Reworking a nanobody against a VapC family toxin, one side chain at a time

The residue that stands out at this site is a lysine. It is a long, positively charged side chain on a helix of the target, with leucine, valine and methionine close by, so a binder here has to suit both a charge and a greasy surface. The target is a type II toxin-antitoxin system VapC family toxin from Lichenihabitans, and the sequence shown may be only one domain of it. The binder is a nanobody. Both are numbered sequentially along the chain, not by an antibody scheme.

Target sequence: MKAVLIDTHALAWGLYASRRLSNVARTTIGEAENVFVSPASLYEMAHKVRLGKWPEMAPFLPNLIDELVEQGIEMVQLDAKICVLAGSMAWPHRDPFDRLLATTALSHAVPIVSADSIFDGIVSRIW

Starting nanobody: QVQLQESGGGLVQAGGSLRLSCAGSGRLSDMLVVAWFRQAPGKEREFVSSIRIRDGTTVYRDSVKGRFTIARDNAANAVYLQMNSLKPEDTAVYYCAALDEDTTELYWGQGTQVTVSS

Predicted starting complex, target first:
């Protein structure tokens, strides 16, 4: 597997070693030549922790960026064109974070590692 | 507005092959990505394959990898999906879609029926 984009929850489950990360996802991430993460996922994590909706992630936030660098995970850019495409793309799914991730995966021609089958409607999904 | 037209669908026996074609009213070589989707009766539309136009990078859903090949032909202004070793579960309406970076639009075709009998 050459390159993959990891969705927000799959990234988090990898960071805190959750059993919710599937064996296929774990193997795929470990064997990929490039593992990408979007800044939109980092915002989503921090946002949900601040709202009290994701306490398991809270201990990891202070060192998150350094940890991603240490693991060789590449942060893709959320450029203006990606953001506009995500907001306007003809896909009925409404979640803005998922739309940013889907547009990113589609534009980079990579599959997304995600447990959420909603992505099957727009990109290749590995789980 | 870019209009997309699929062709090449039909009825085929399991193990057979079909080649789908996607043509556009505008130049497909100007798109960021061209992709194939499919929708079986009573199911949600699902991604099949895509090609990034700039460099030819391809992506496939796992269930079609090794059996389907997406390719572009800029001279013919077309993108093709070669479907080999077809299975009954490949039966669906197949849609072409094109992602235009400049207009911020994902354009969709009308669909072409593929039916694989056992």
């Amino acid at each position: 597997m050459k390159a993959v984009l990891i969705d927000t929850h799959a990234l988090a489950w990898g960071l805190y070693a959750s059993r919710r990360l599937s064996n296929v996802a774990r193997t795929t991430i470990g064997e990929a030549e490039n593992v990408f993460v979007s800044p939109a996922s980092l915002y989503e994590m921090a946002h949900k922790v601040r709202l009290g909706k994701w306490p398991e992630m809270a201990p990891f936030l202070p060192n998150l960026i350094d940890e991603l660098v240490e693991q060789g995970i590449e942060m893709v850019q959320l450029d203006a064109k990606i953001c506009v495409l995500a907001g306007s793309m003809a896909w009925p799914h409404r979640d803005p974070f998922d739309r940013l991730l889907a547009t990113t995966a589609l534009s980079h021609a990579v599959p997304i590692v995600s447990a959420d089958s909603i992505f099957d409607g727009i990109v290749s999904r590995i789980w | 507005q870019v209009q997309l037209q699929e062709s090449g669908g039909g009825l085929v026996q399991a193990g057979g092959s079909l080649r789908l074609s996607c043509a556009g009213s505008g130049r497909l070589s100007d798109m960021l990505v061209v992709a194939w989707f499919r929708q079986a009766p009573g199911k949600e539309r699902e991604f099949v394959s895509s090609i990034r136009i700039r460099d030819g990078t391809t992506v496939y859903r796992d269930s079609v990898k090794g059996r389907f090949t997406i390719a572009r032909d800029n001279a013919a202004n077309a993108v093709y999906l070669q479907m080999n070793s077809l299975k009954p579960e490949d039966t669906a309406v197949y849609y072409c879609a094109a992602l235009d970076e400049d207009t911020t639009e994902l354009y969709w075709g009308q669909g072409t029926q593929v039916t694989v009998s056992s």

That lysine is Lys81 of the target. In the starting model, the nanobody's CDR3 covers Lys81, Val84, Leu85, Ser88, Met89 and Leu106, while CDR2 and part of the framework cover His108, Ala109 and the stretch from Asp120 to Ser124. Every structure and every outcome below is computed: the effects come from an interface score given by a structure prediction model, and no experiment has confirmed them. Each mutant is compared with the current lead, which changes only when a mutant beats it.

Start in CDR2 with R52L. Arg52 of the binder hydrogen-bonds through its side chain to the backbone of the target's His108 and lies against that residue. Here is the call for R52L: predicted binding is down, so the starting design remains the current lead. Leu52 makes only slight contact with Ser107, His108 and Ala109. The likely reason is that leucine is shorter and cannot hydrogen-bond through its side chain.

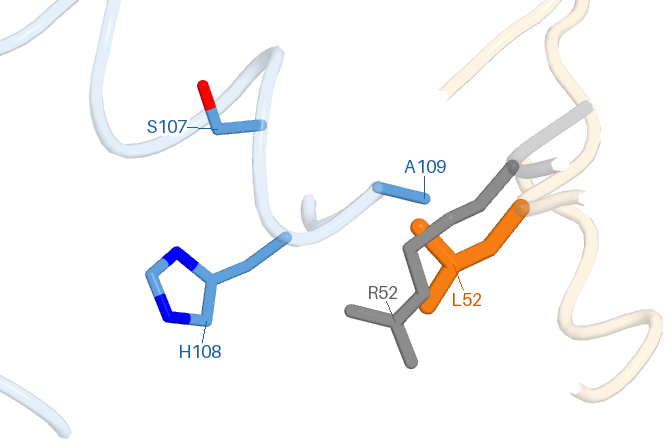
R52L in close-up, with the old side chain gray, the new one orange and the target's Ser107, His108 and Ala109 blue. Each close-up shows one of several predicted models, with close polar atoms joined by dashes; the text follows the consensus of the predictions, so the two can differ.

The next mutant is T104L, in CDR3. Thr104 packs against the target's Val84 and Leu85 and hydrogen-bonds to Ser88 through both its backbone and its side chain. In the T104L variant, the binder's predicted hold on the target is much weaker, and the lead stands. The model no longer places this residue with any confidence, so there are no new contacts to read. Leucine has no hydroxyl to offer Ser88, which may be part of the cost.

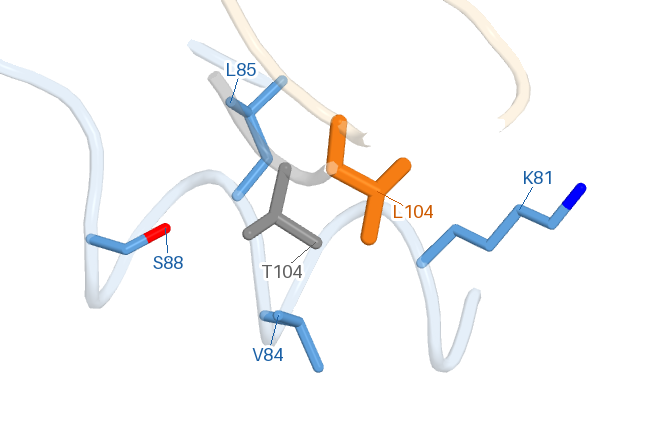
T104L in close-up, with the target's Lys81, Val84, Leu85 and Ser88.

V59T goes back to CDR2. Val59 packs on the target's Ala109, one small nonpolar group against another. For binding to the target, V59T is predicted to be strongly detrimental, and it is not carried forward. The modelled placement of Thr59 is too uncertain to interpret. Threonine is close to valine in size but brings a hydroxyl, so the added polarity beside Ala109 is the plausible culprit.

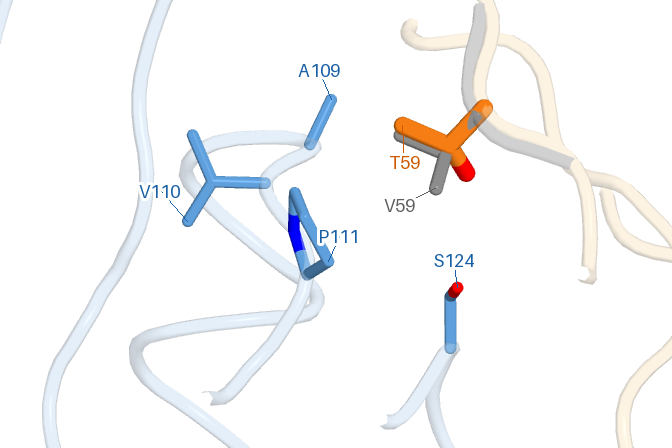
V59T laid onto the earlier design's pose, with the target's Ala109, Val110, Pro111 and Ser124.

D102E keeps the charge and lengthens the side chain by one carbon. Asp102, in CDR3, forms a salt bridge with the target's Lys81. Binding to the target under D102E is predicted to be preserved, about level with the lead, which stays as it was. Glu102 settles on no steady partner, and Thr104's side-chain hydrogen bond to Ser88 also disappears. Since the score hardly moves, neither contact looks decisive in this model.

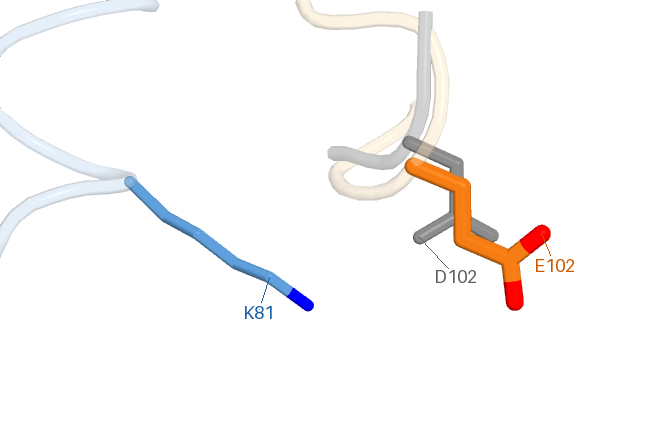
D102E in close-up, with the target's Lys81.

L106F swaps one nonpolar CDR3 side chain for a larger, aromatic one. The binder's Leu106 packs on the target's Met89. Here is the call for L106F: predicted binding is up, and this mutant becomes the current lead. Phe106 reaches Met89, Leu106 and Ile122 of the target, probably because its larger ring covers more nonpolar surface. The gain comes even though Thr104's side chain again loses Ser88 and the binder's Glu101 now sits near the like-charged Asp79.

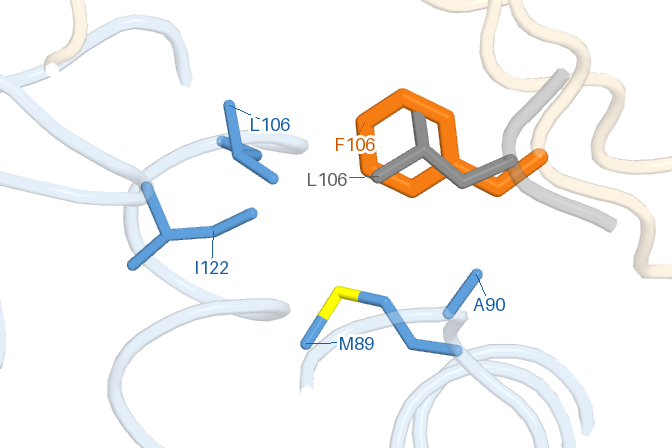
L106F in close-up, with the target's Met89, Ala90, Leu106 and Ile122.

With Phe106 in place, T104Y tries a much bulkier side chain at position 104. In the current lead, Thr104 packs on the target's Val84 and Leu85. In the T104Y variant, the binder's modelled hold on the target is far weaker, and the lead is kept. Tyr104 packs on Lys81 and Val84 instead, and Asp102 loses its salt bridge with Lys81. Tyrosine's bulk probably disturbs the neighbouring contacts. The lost salt bridge alone is a poor explanation, since D102E gave it up at little cost.

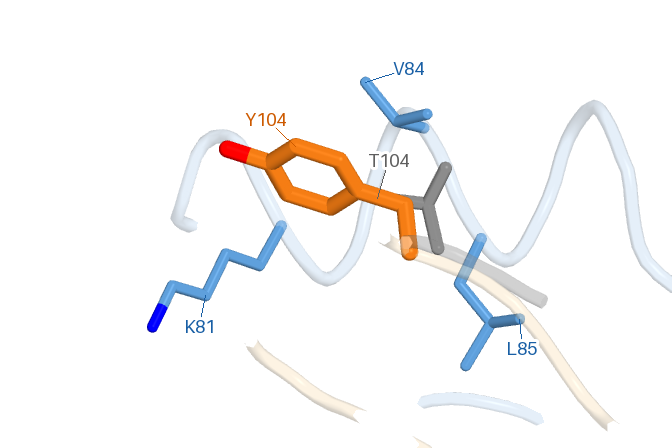
T104Y in close-up, with the target's Lys81, Val84 and Leu85.

L99N puts a polar amide in CDR3 where there was a nonpolar side chain. In the lead, Leu99 packs on the target's Leu85. For binding to the target, L99N is predicted to be strongly detrimental, so Leu99 stays. The model gives no placement of Asn99 worth trusting. The likely problem is polarity: asparagine is a poor match for a leucine neighbour.

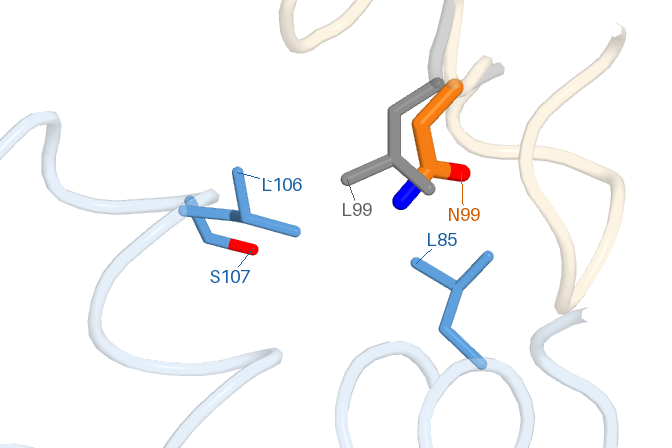
L99N laid onto the earlier design's pose, with the target's Leu85, Leu106 and Ser107.

T57R adds length and positive charge in CDR2. Thr57 packs on the target's Ala109. Binding to the target under T57R is predicted to be preserved, with no real difference from the lead, which carries on unchanged. Arg57 still packs on Ala109, while the neighbouring Arg52 loses its hydrogen bond to the backbone of His108. The larger side chain seems to be tolerated here, though the model doesn't show what offsets the lost bond.

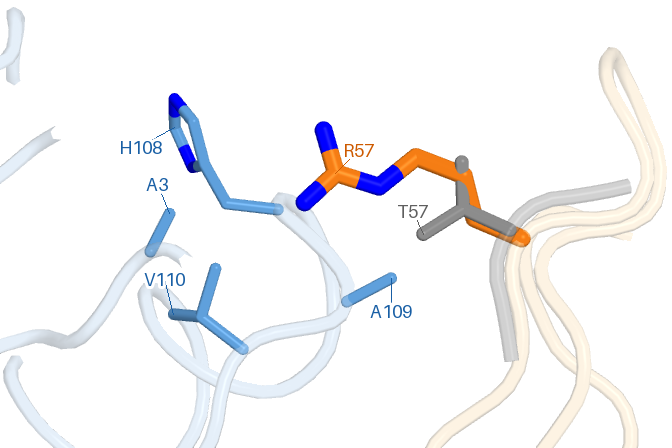
T57R in close-up, with the target's Ala3, His108, Ala109 and Val110.

T57I tests the same position with a nonpolar side chain. Once more the residue being replaced is Thr57, resting on Ala109. Here is the call for T57I: predicted binding is down, and Thr57 remains in the lead. Ile57 keeps the Ala109 contact, and the only listed loss is the packing of the binder's Phe37 on the target's Gly121. That is thin evidence, and the contacts don't really explain the drop.

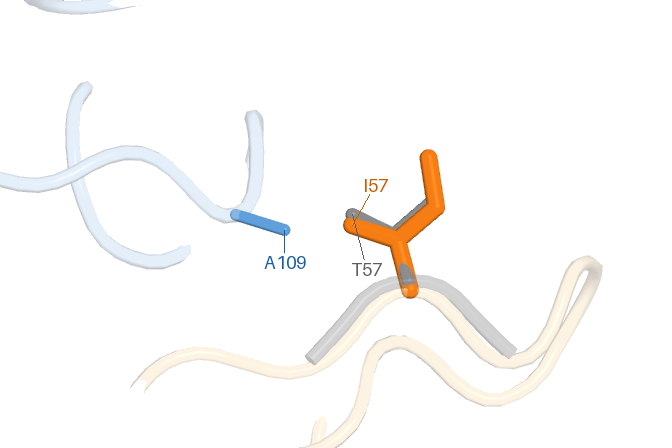
T57I in close-up, with the target's Ala109.

E101R reverses a charge in CDR3. Glu101 packs on the target's Lys81 but also lies near Asp79, which carries the same negative charge. In the E101R variant, the binder's predicted hold on the target is essentially unchanged, and the lead stays put. The model reaches that result with the nanobody in a different pose, where Arg101 sits near the like-charged Arg19 of the target. Because the whole pose moves, this says little about how an arginine would fare in the original arrangement.

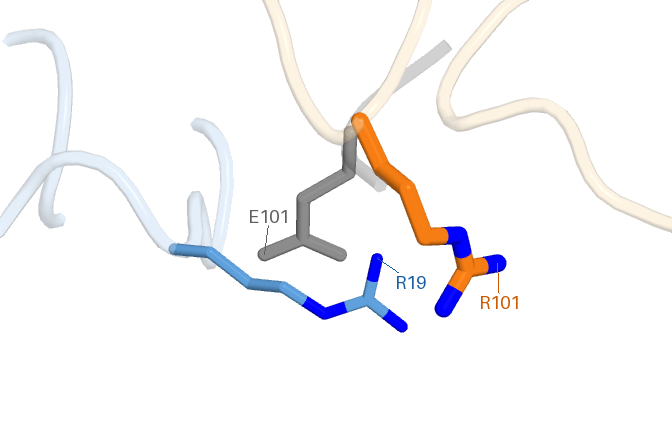
E101R in its new pose with the old binder laid onto it, and the target's Arg19.

R52H returns to the CDR2 arginine. In the lead, Arg52 hydrogen-bonds to the backbone of His108 and packs on His108 and Ala109. For binding to the target, R52H is predicted to be strongly detrimental, and the arginine is retained. His52 only grazes Ser107 and Ala109. Histidine can hydrogen-bond, but it is shorter than arginine, so reach is the probable shortfall.

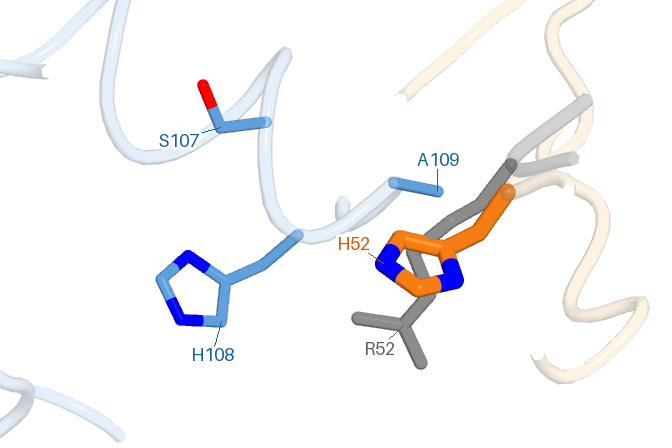
R52H in close-up, with the target's Ser107, His108 and Ala109.

R52G removes the side chain at that position altogether. What is at stake is the same: the bond to His108 and the packing on His108 and Ala109. Binding to the target under R52G is predicted to be badly impaired, and the lead is untouched. Gly52 has little more than a brush with Ala109, and Phe37 loses Gly121. With no side chain, glycine cannot replace what the arginine did.

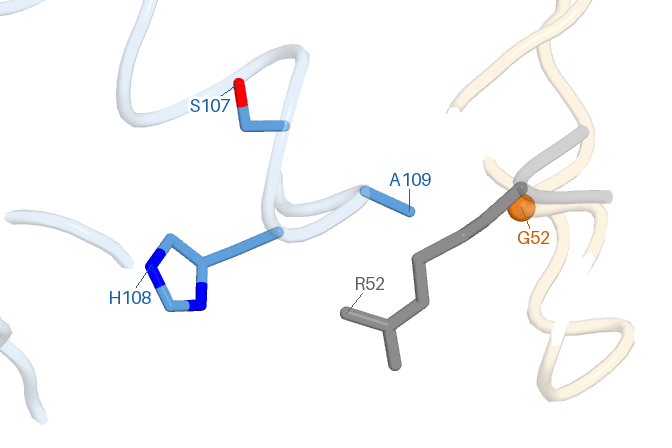
R52G in close-up, with the target's Ser107, His108 and Ala109.

T104I offers position 104 a branched, nonpolar side chain. Thr104 is still packing on Val84 and Leu85 of the target. Here is the call for T104I: predicted binding is down, and Thr104 stays. The nanobody takes up a different pose, in which Ile104 packs on the target's Ala17. Isoleucine is larger than threonine and lacks its hydroxyl, and either difference could be behind the shift.

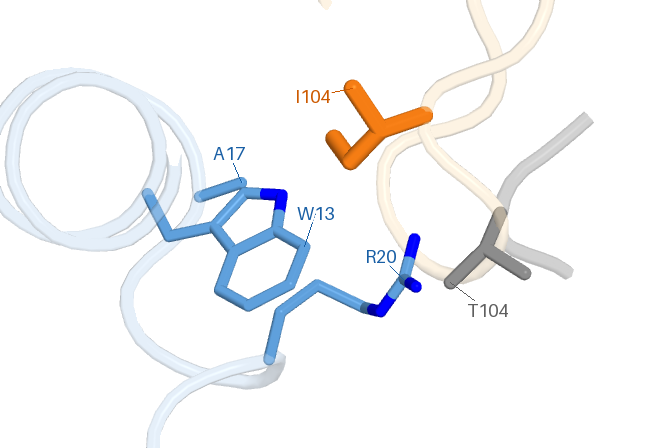
T104I in its new pose with the old binder laid onto it, and the target's Trp13, Ala17 and Arg20.

F106R replaces the aromatic ring in CDR3 with a charged chain. Phe106 packs on the target's Met89, Leu106 and Ile122. In the F106R variant, the binder's modelled hold on the target is much weaker, so the phenylalanine is kept. Arg106 has no reliable position in the model. A positive charge facing three nonpolar side chains is the likely trouble.

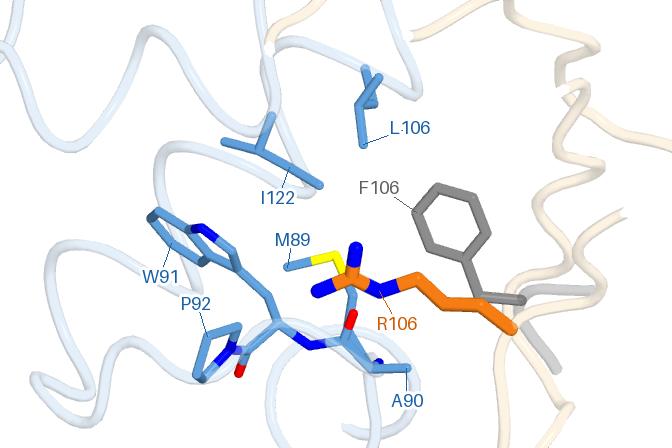
F106R laid onto the earlier design's pose, with the target's Met89, Ala90, Trp91, Pro92, Leu106 and Ile122.

R52I puts a branched nonpolar residue at position 52. The arginine it replaces has the same His108 and Ala109 contacts as before. For binding to the target, R52I is predicted to be strongly detrimental, and the lead doesn't change. Ile52 cannot be placed with confidence. Like leucine, it is shorter than arginine and has no side-chain hydrogen bond to give.

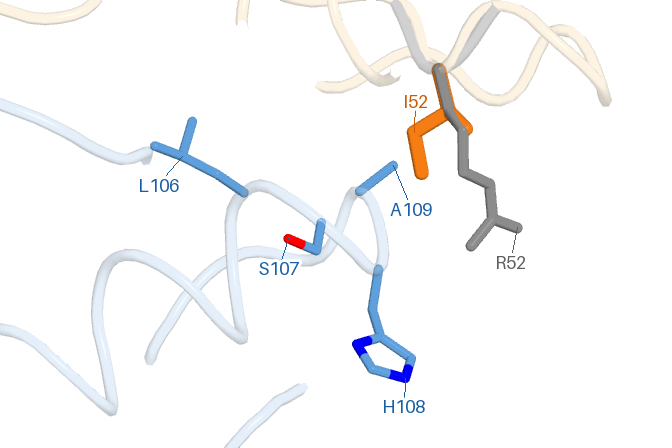
R52I laid onto the earlier design's pose, with the target's Leu106, Ser107, His108 and Ala109.

L99F enlarges the CDR3 leucine that packs on Leu85. Binding to the target under L99F is predicted to be impaired, and Leu99 is kept. Phe99 actually touches more of the target: Leu85, Met89 and Leu106. Meanwhile the binder's Phe106 loses Met89 and Leu106, so the new ring probably competes with the one already there.

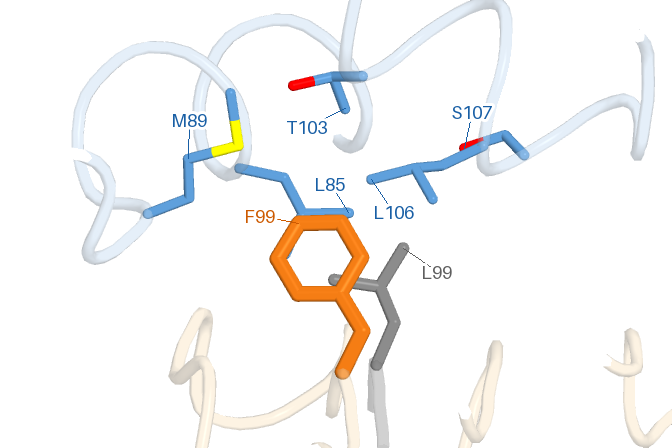
L99F in close-up, with the target's Leu85, Met89, Thr103, Leu106 and Ser107.

E105K reverses a charge at a CDR3 position that has only a marginal contact with the target's Leu85. Here is the call for E105K: predicted binding is up, and the mutant becomes the current lead. Lys105 has the same marginal contact with Leu85 as the glutamate had. The contacts give no reason for the gain.

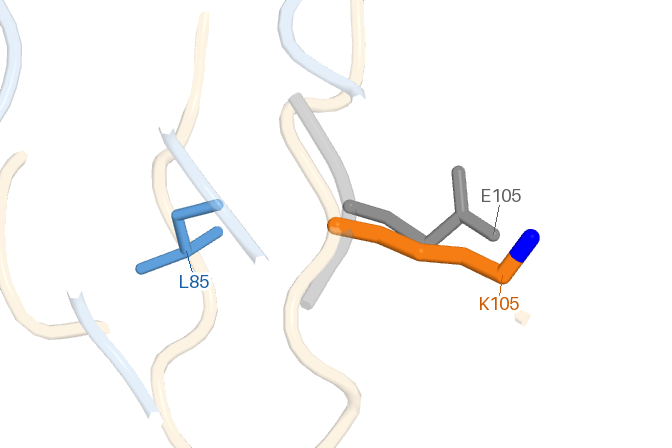
E105K in close-up, with the target's Leu85.

The series ends there, and the best design overall carries L106F and E105K together. It is predicted to bind far better than the starting nanobody, though the model is only moderately confident in its interface.

Final nanobody: QVQLQESGGGLVQAGGSLRLSCAGSGRLSDMLVVAWFRQAPGKEREFVSSIRIRDGTTVYRDSVKGRFTIARDNAANAVYLQMNSLKPEDTAVYYCAALDEDTTKFYWGQGTQVTVSS

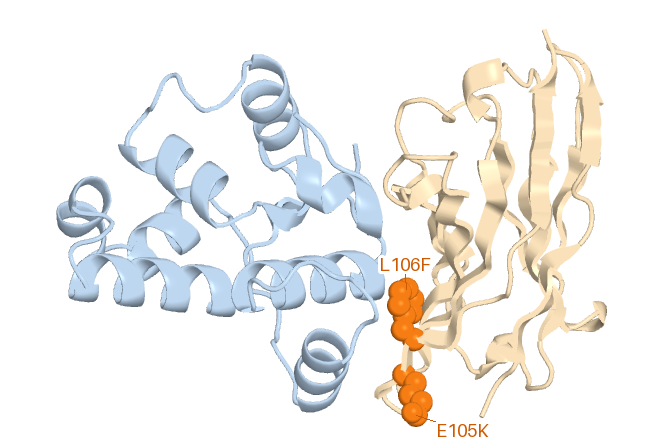
The whole final complex, with the target pale blue, the binder pale orange and the side chains that differ from the start shown as orange spheres.

So what does this target want from a binder? In CDR3, the predictions favor a large aromatic at 106, set against Met89 and its nonpolar neighbours, and they count heavily against a charge there. Position 99 favors leucine: asparagine is too polar, and phenylalanine seems to crowd Phe106. Position 104 favors the small threonine, with leucine, isoleucine and tyrosine all predicted to be worse. Its side-chain bond to Ser88 looks dispensable, since L106F gains without it.

In CDR2, keep Arg52. Leucine, histidine, glycine and isoleucine all lose ground, and all lack arginine's combination of length and hydrogen-bonding ability. The His108 bond may not be the whole story, because T57R loses it at no clear cost. Val59 should stay nonpolar beside Ala109, judging by the one change tried. Position 57 accepts arginine but not isoleucine, for reasons the contacts leave open.

Around Lys81, acidic residues at 101 and 102 make chemical sense, yet the predictions are relaxed about both: D102E holds level without the salt bridge, and E101R does so only in another pose. Lysine is favored at 105, without a visible cause. Phe37, Phe47 and Tyr60 in the framework also touch the target, but none was varied, so their importance is untested. Above all, avoid polar or charged side chains against the leucine and methionine surface, and avoid extra bulk where Leu99 and Thr104 already fit.